# Mutating a nanobody against an Erwiniaceae DUF3828 protein

The starting design was a 126-residue nanobody that sat mainly on acidic loops of its target, a DUF3828 domain-containing protein from Erwiniaceae. All structures and binding effects described here were computed, not measured.

Starting design: EVQLVESGGGLVQPGGSLRLSCAASGFRFFGFKWIHWVRRAPGKGEELVARINPYVGLTYYADSVKGRFTISADISKNTAYLQMNSLRVEDTAVYYCARRASRSGSGSGGDRGFHWGQGTLVTVSS

Target: MKKWLLMLVTAIVAFGATAAEHNNDPQSTSLAFYNWYLTALSKEESPIDEHDPLLNEYVTQRLLQKINLLIKSPDGMDDDYFLQDQDYSDGWVNNVSVSRFTYNGKRAAGDVTLGRDPSDRQHLLVTLVHERDGWKIDEVQPESSER

Here is the predicted structure of the unmutated complex.
């Protein structure tokens, strides 16, 4: 008659641990961000253009301010900043992979690959910084696909 | 495949108006699909005239055309427009509609060019 009480305690602990793992390393942050981001795009929602508040959970304020300035500048922003391309591909949705990340103090960088098909995948260099509330994306750059 | 087809060029007197159209196919106006109007005058390089993100209605104009030209789009027709008013002789050029080539779909090499239309000639003379 007391088995369900033990299950409730176990479930609470497991839920809390899962949430903390997202914020404690740059791989998990980058993976969670791109899965969320591509899912939003697949629903025809643009987090940058809609100023989705979830951007603040994943991305530094510095980078968000930079993106806003780029959009308004004469040279503009020709690509989705986080994709480094004008389009996402359906083949990227749920097909995000991350490399090992290289650390230097409170900064980390590593590769994020969108998609699996070599003819239809995007390779990104993602840099994160460790802030008080976790790791956040601070720079995204396109990479050669020759890795 | 991405295609862009310009129309609406012609001969017009100074102070006159023209409306250029850019019919797009092979992609939808969503997200960061910027449509550019670029012009090339005789003996000159390329000049960005205006650009639009039709999804959110963001626009940019070169200083040389600001206040005289208006860029717009009709998402249902997948078409962008350039309304050119108060035309001057120095606006004489071939006008191109362009979209930046996709990095993943256009291959490699690090040179991301543009998908260009064929151009439409605008001649402003008295």
């Amino acid at each position: 008659m007391k088995k369900w009480l033990l299950m409730l305690v176990t479930a609470i602990v497991a839920f809390g641990a899962t949430a903390a793992e997202h914020n404690n390393d740059p791989q998990s942050t980058s993976l969670a961000f791109y899965n969320w981001y591509l899912t939003a795009l697949s629903k025809e929602e643009s987090p940058i253009d809609e100023h989705d508040p979830l951007l603040n959970e994943y991305v530094t304020q510095r980078l968000l301010q930079k993106i806003n300035l780029l959009i308004k500048s004469p040279d503009g922003m020709d690509d989705d900043y986080f994709l480094q391309d004008q389009d996402y591909s359906d083949g990227w949705v749920n097909n995000v992979s991350v490399s090992r990340f290289t650390y230097n103090g409170k900064r980390a960088a590593g590769d994020v690959t969108l998609g699996r098909d070599p003819s239809d995948r995007q390779h990104l260099l993602v840099t994160l910084v460790h802030e008080r509330d976790g790791w956040k994306i601070d720079e995204v750059q396109p990479e050669s696909s020759e890795r | 495949e991405v295609q862009l087809v310009e129309s609406g060029g012609g001969l017009v007197q100074p102070g006159g108006s023209l409306r250029l159209s850019c019919a797009a196919s092979g992609f939808r106006f969503f997200g960061f699909k910027w449509i550019h109007w670029v012009r090339r005058a005789p003996g000159k390089g390329e000049e960005l005239v205006a650009r639009i993100n039709p999804y959110v209605g963001l626009t940019y104009y070169a200083d040389s055309v600001k206040g005289r030209f208006t860029i717009s789009a009709d998402i249902s027709k997948n078409t962008a427009y350039l309304q050119m008013n108060s035309l001057r002789v120095e606006d004489t050029a071939v006008y191109y509609c362009a979209r930046r080539a996709s990095r993943s779909g256009s291959g490699s090499g690090g040179d991301r060019g543009f998908h260009w239309g064929q151009g439409t000639l605008v001649t402003v003379s008295s």

Numbering runs sequentially along each chain and follows no antibody scheme. In the binder's CDR1, Phe32 lay against target Ile48, Asp49, Met77, Asp79 and Asp80, and Lys33 paired with target Asp87. CDR2 reached target Glu44, Asp49 and Pro74. In CDR3, Arg99, Arg100, Arg103 and Arg112 formed salt bridges across the target's Asp78, Asp79, Asp85 and Asp87.

## F32Y and S104G

The binder with F32Y and S104G was predicted to be a comparable hit to the starting design. Tyr32 kept the ring's contacts and added a hydrogen bond to target Asp49. In CDR3, Gly104 replaced a loosely engaged serine and made a backbone hydrogen bond to target Asp85. The new bonds brought no net gain, and the start remained the current lead.

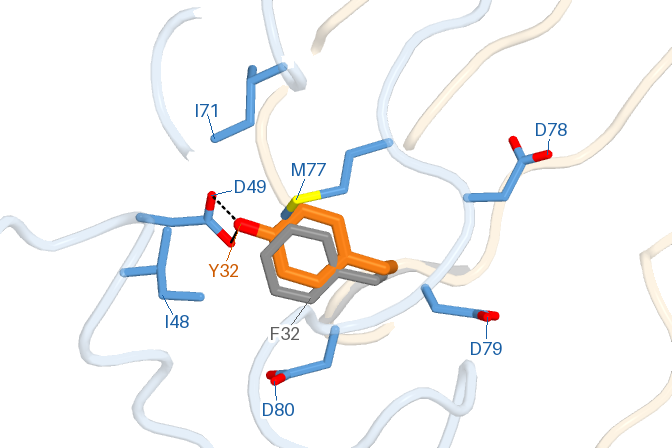
F32Y, with the old side chain gray, the new one orange, and target residues including Asp49 and Met77 blue. Throughout, dashed lines are the polar contacts of just the one model drawn; only those that persist from model to model count as bonds in the text.

## F32K

With F32K in place, the binder underperformed the current lead in the prediction. It could not be placed reliably, so its contacts were unknown. Lysine might seem suited to the surrounding aspartates, but it probably could not replace a broad ring against target Ile48 and Met77.

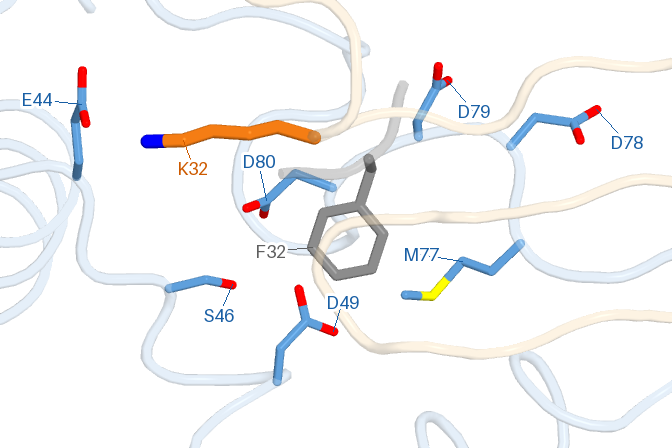
F32K laid onto the earlier pose, near target Asp49, Met77 and Asp80.

## R100L and R112L

If I had to sum up the predicted effect of R100L with R112L in a word, it would be worse. Arg100 had paired with target Asp78, and Arg112 with target Asp79 and Asp85. Leucine cannot form salt bridges, but with no dependable pose and both changed together, neither mutation could be blamed alone.

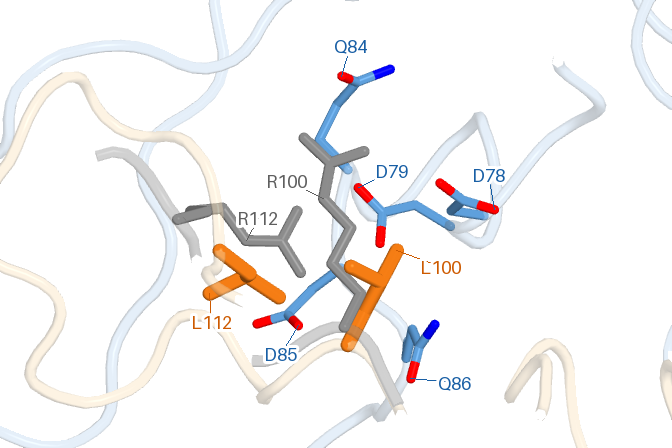
R100L and R112L laid onto the earlier pose, near target Asp78, Asp79 and Asp85.

## R99Y

The R99Y variant was one to drop, as it was expected to bind worse. Arg99 had hydrogen-bonded to target Gln86 and paired with target Asp87. The variant's placement was uncertain, leaving lost charge and the ring's bulk as possible causes.

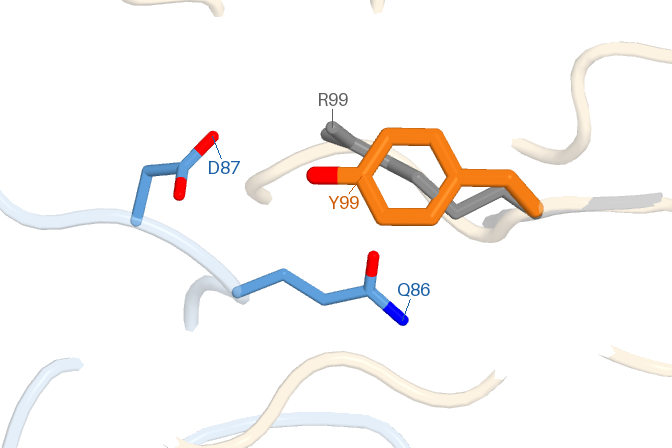
R99Y laid onto the earlier pose, beside target Gln86 and Asp87.

## R100L and S102N

It seemed that R100L and S102N, placed in the current lead, were highly favorable to predicted binding. Leu100 stayed against target Gln86 but gave up the salt bridge to target Asp78. Asn102 only grazed target Asp85, to which the serine had hydrogen-bonded.

Elsewhere, binder Arg51 took over the pairing with target Asp78, Phe30 reached target Ser46, and Ser104 met target Trp92, while Arg99 lost its bridge to target Asp87. The benefit may have come from this rearrangement, though neither mutation was tested alone. Both were carried forward.

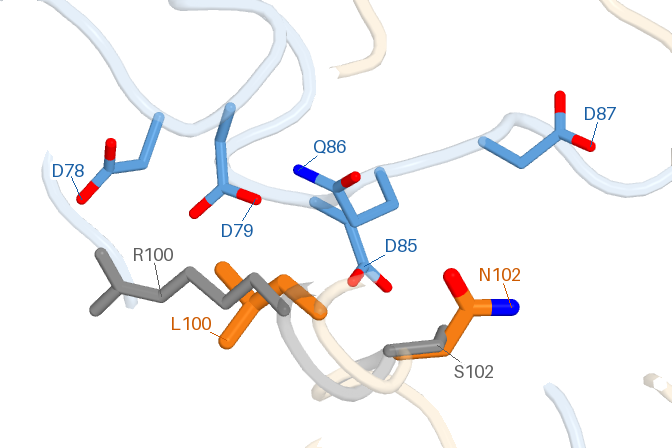
R100L and S102N, with target Asp78, Asp85 and Gln86.

## G109D

The binder with G109D was computed to be a comparable hit to the current lead. Neither residue at this CDR3 position held a steady target contact, which may explain why a negative charge was tolerated. Binder Ser104 lost its contact with target Gln122, and Gly105 its backbone hydrogen bond to target Arg121, at no evident cost. The mutation was not kept.

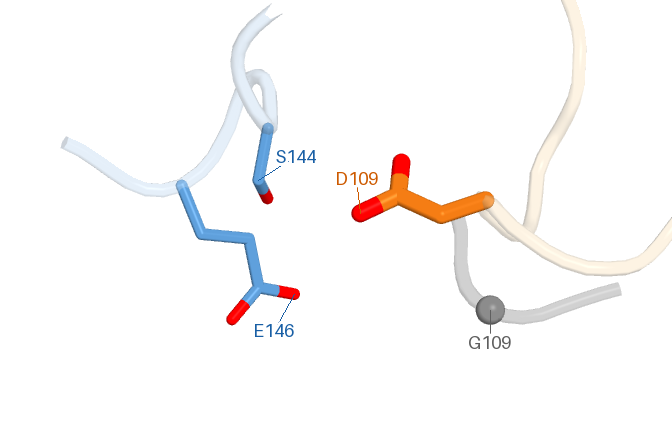
G109D, with target Ser144 and Glu146.

## F32L

With F32L in place, the binder was predicted to underperform the current lead. Leu32 still met target Ile71, Met77, Asp79 and Asp80 but no longer Asp78, and binder Phe30 lost target Ser46. A branched hydrophobic side chain apparently fitted this surface less well than a flat ring.

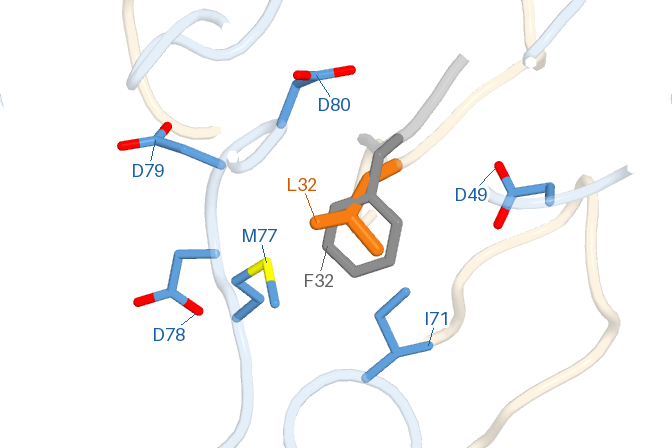
F32L among target Ile71, Met77, Asp78 and Asp79.

## L58N

In a word, the prediction for L58N was worse. Leu58 in CDR2 had rested against Ile71 on a target helix, which asparagine scarcely reached. Losing this hydrophobic contact was the likely cost. The bond from binder Gly105 to target Arg121 also went, but G109D had shed it harmlessly.

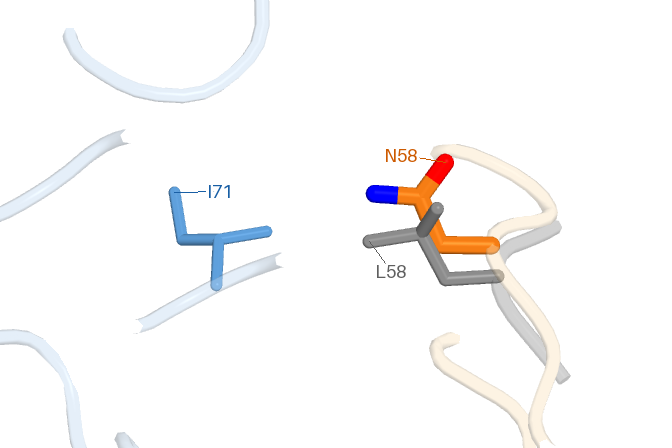
L58N beside target Ile71.

## Y55K

The Y55K variant was a clear drop, modelled to bind far worse. Tyr55 in CDR2 had lain across target Ser46 and Asp49 and hydrogen-bonded to target Glu50. Lysine only brushed the first two and lost the bond, and CDR3 contacts with target Arg121 and Gln122 also lapsed. Complementary charge seemed a poor substitute for the ring and its hydroxyl.

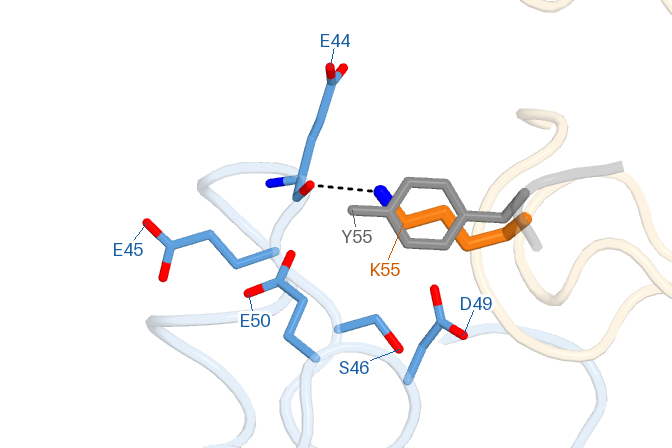
Y55K, with target Ser46, Asp49 and Glu50.

## R103F

It seemed that R103F was strongly unfavorable to computed binding. Arg103 had formed a salt bridge with target Asp79, hydrogen-bonded to the backbone of target Gln84 and leaned on target Pro142. Phenylalanine kept only the bond from its own backbone to target Asp85. CDR3 again lost target Arg121 and Gln122, but the missing charged, hydrogen-bonding tip was the likelier cause.

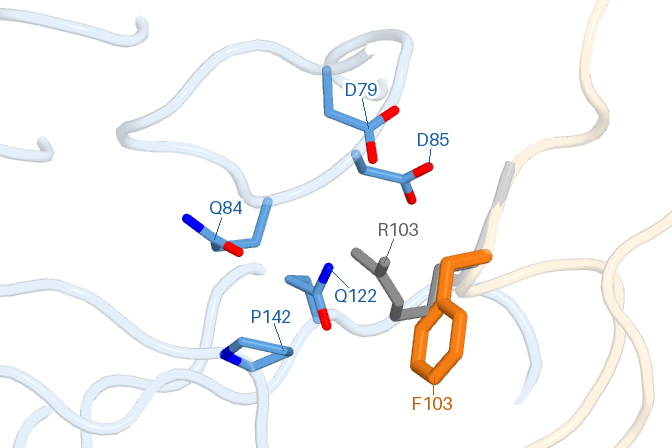
R103F, with target Asp79, Gln84, Asp85 and Pro142.

## F32H and R99S

The binder with F32H and R99S was predicted to be a far weaker hit than the current lead. No trustworthy pose emerged. Arg99 had by now been only skimming target Gln86, whereas Phe32 had been well seated around target Met77. That made the smaller, more polar histidine a suspect, although the two effects could not be separated.

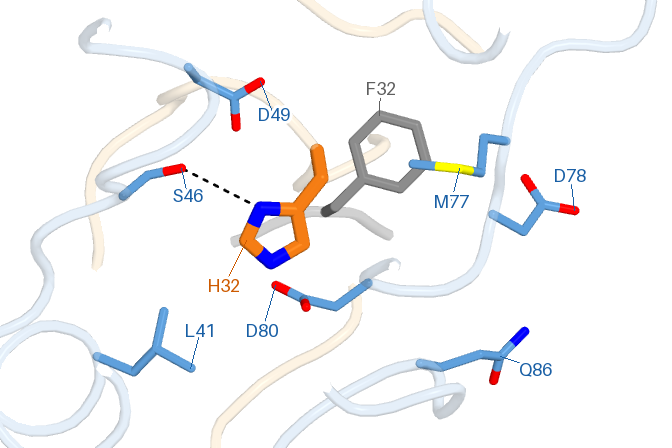
F32H, with target Asp49, Met77 and Asp80.

## R103Y

With R103Y in place, the binder fell far short of the current lead in predicted binding. Tyr103 kept the backbone bond to target Asp85 and found target Arg147, but lost the arginine's hold on target Asp79, Gln84 and Pro142. The pose shifted, and binder Tyr55 and Ser104 lost contacts with target Ser46 and Gln122, respectively. Even with a hydroxyl, a ring apparently could not stand in for arginine.

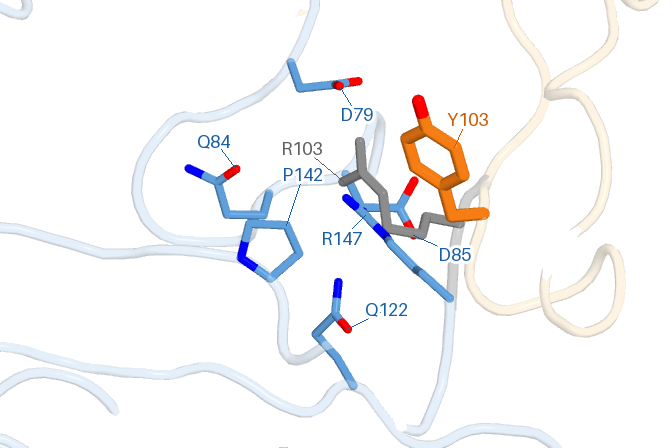
R103Y, with target Asp79, Asp85 and Arg147.

## N53R and V56I

My one word for the modelled effect of N53R with V56I would be better. Asn53 in CDR2 had made no lasting contact, whereas Arg53 formed a salt bridge with target Asp49. Ile56 lay against that aspartate as valine had. Binder Arg28 also reached target Glu44, while Arg103 slipped off target Pro142. The new bridge was a plausible source of the gain, but the larger isoleucine may have contributed. Both mutations entered the current lead.

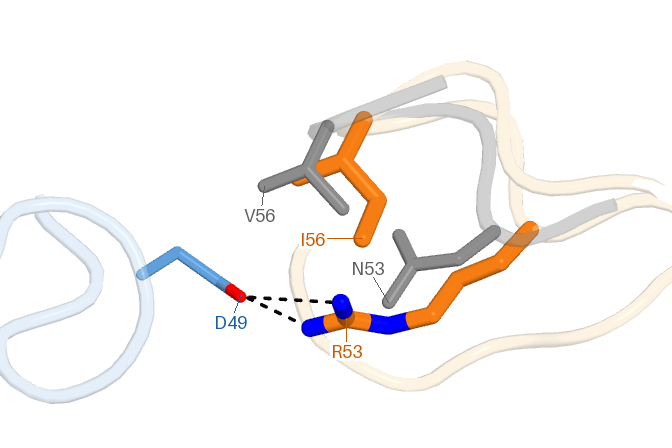
N53R and V56I around target Asp49.

## K33Y

The K33Y variant was a keeper, predicted to bind better. Lys33 had paired with target Asp87, while Tyr33 spread over target Gln86 and Asp87. Binder Arg28 took up the vacated salt bridge, Phe30 traded target Glu45 and Ser46 for Asp87, and Phe32 gained a backbone-to-backbone hydrogen bond with target Gln86. CDR1 thus seemed to gain aromatic contact without leaving the aspartate unpaired. This became the current lead.

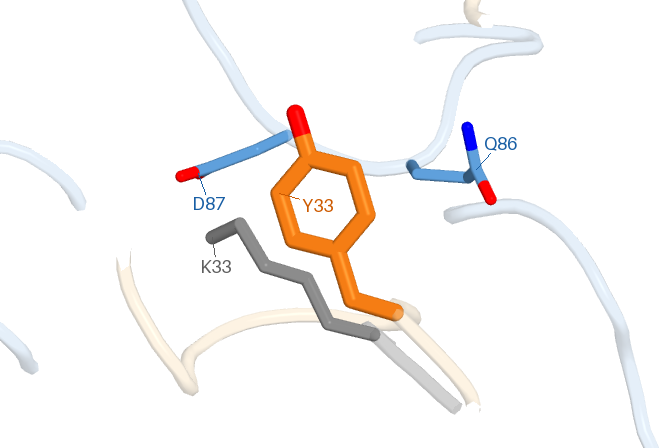
K33Y beside target Gln86 and Asp87.

## F32L and L100P

It seemed that F32L and L100P together were very unfavorable to predicted binding. Leu32 left the patch around target Met77 and only brushed target Leu41 and Ser46. Pro100 touched target Asp78 but lacked leucine's backbone hydrogen bond to target Gln86, perhaps because proline has no amide hydrogen and constrains the loop. Binder Arg28 and Phe30 also lost target Asp87. F32L had already hurt an earlier design, so proline's share was unclear.

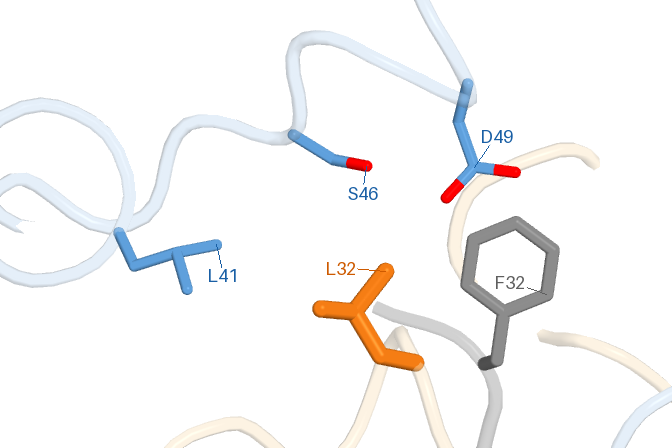
F32L, with the old binder laid onto the new pose, near target Leu41, Ser46 and Asp49.

## F32V and R103Q

The binder with F32V and R103Q was computed to be a much weaker hit than the current lead. Val32 lost the ring's seat and made only glancing contact with target Gln86 and Asp87. Gln103 kept the backbone bond to target Asp85 but none of arginine's side-chain contacts. Binder Tyr33 moved from target Asp87 toward target Met77 and Asp78. Either mutation could have unsettled the interface, and neither was kept.

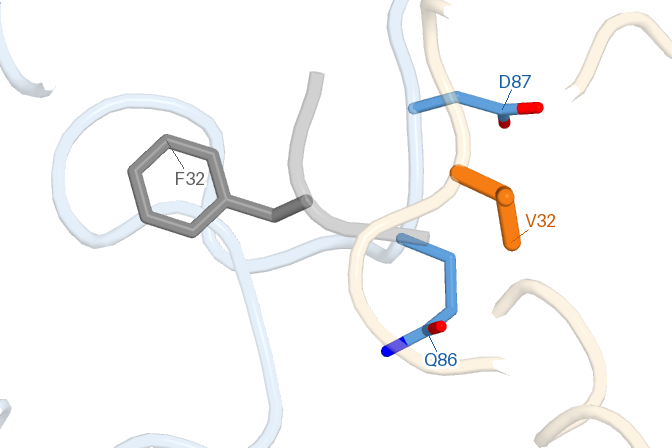
F32V, with the old binder laid onto the new pose, near target Gln86 and Asp87.

## K33Y, N53R, V56I, R100L and S102N together

The best design carried these five mutations. It was predicted to bind far better than the start, with a confidently modelled interface.

Final design: EVQLVESGGGLVQPGGSLRLSCAASGFRFFGFYWIHWVRRAPGKGEELVARIRPYIGLTYYADSVKGRFTISADISKNTAYLQMNSLRVEDTAVYYCARLANRSGSGSGGDRGFHWGQGTLVTVSS

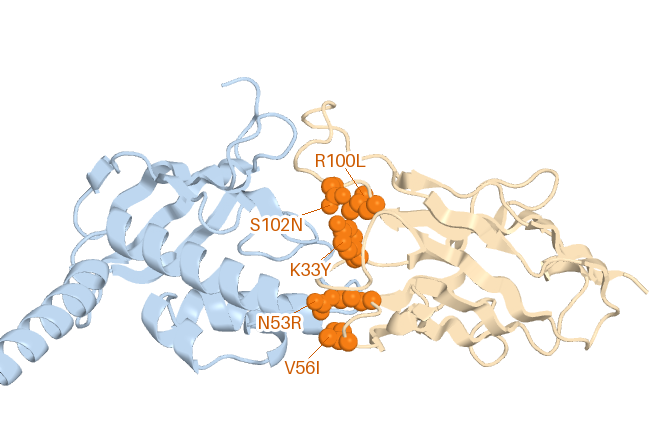
The final complex, with the target pale blue, the binder pale orange, and side chains that differ from the start as orange spheres.

The predictions favored arginines placed to meet particular target acids: binder Arg28 with Glu44 and Asp87, Arg51 with Asp78, Arg53 with Asp49, Arg103 with Asp79, and Arg112 with Asp79 and Asp85. Between these they favored aromatic rings, with binder Phe32 on the target's Met77 patch, Tyr33 over target Gln86 and Asp87, and Tyr55 beside target Asp49 and Glu50. Tyrosine also appeared tolerable at position 32. Binder Ile56 and Leu58 offered hydrophobic support, while Leu100, Asn102 and Ser104 ended up hydrogen-bonded, through backbone or side chain, along target Asp85 and Gln86.

The predictions disfavored aliphatic or charged residues at binder position 32, asparagine at 58, and any tested replacement of Arg103. Proline at 100 and leucine at 112 were suspect, though tried only in pairs. Acidic as the site was, positive charge alone was not enough: at positions 32, 33 and 55, an aromatic ring gave better predicted binding than lysine.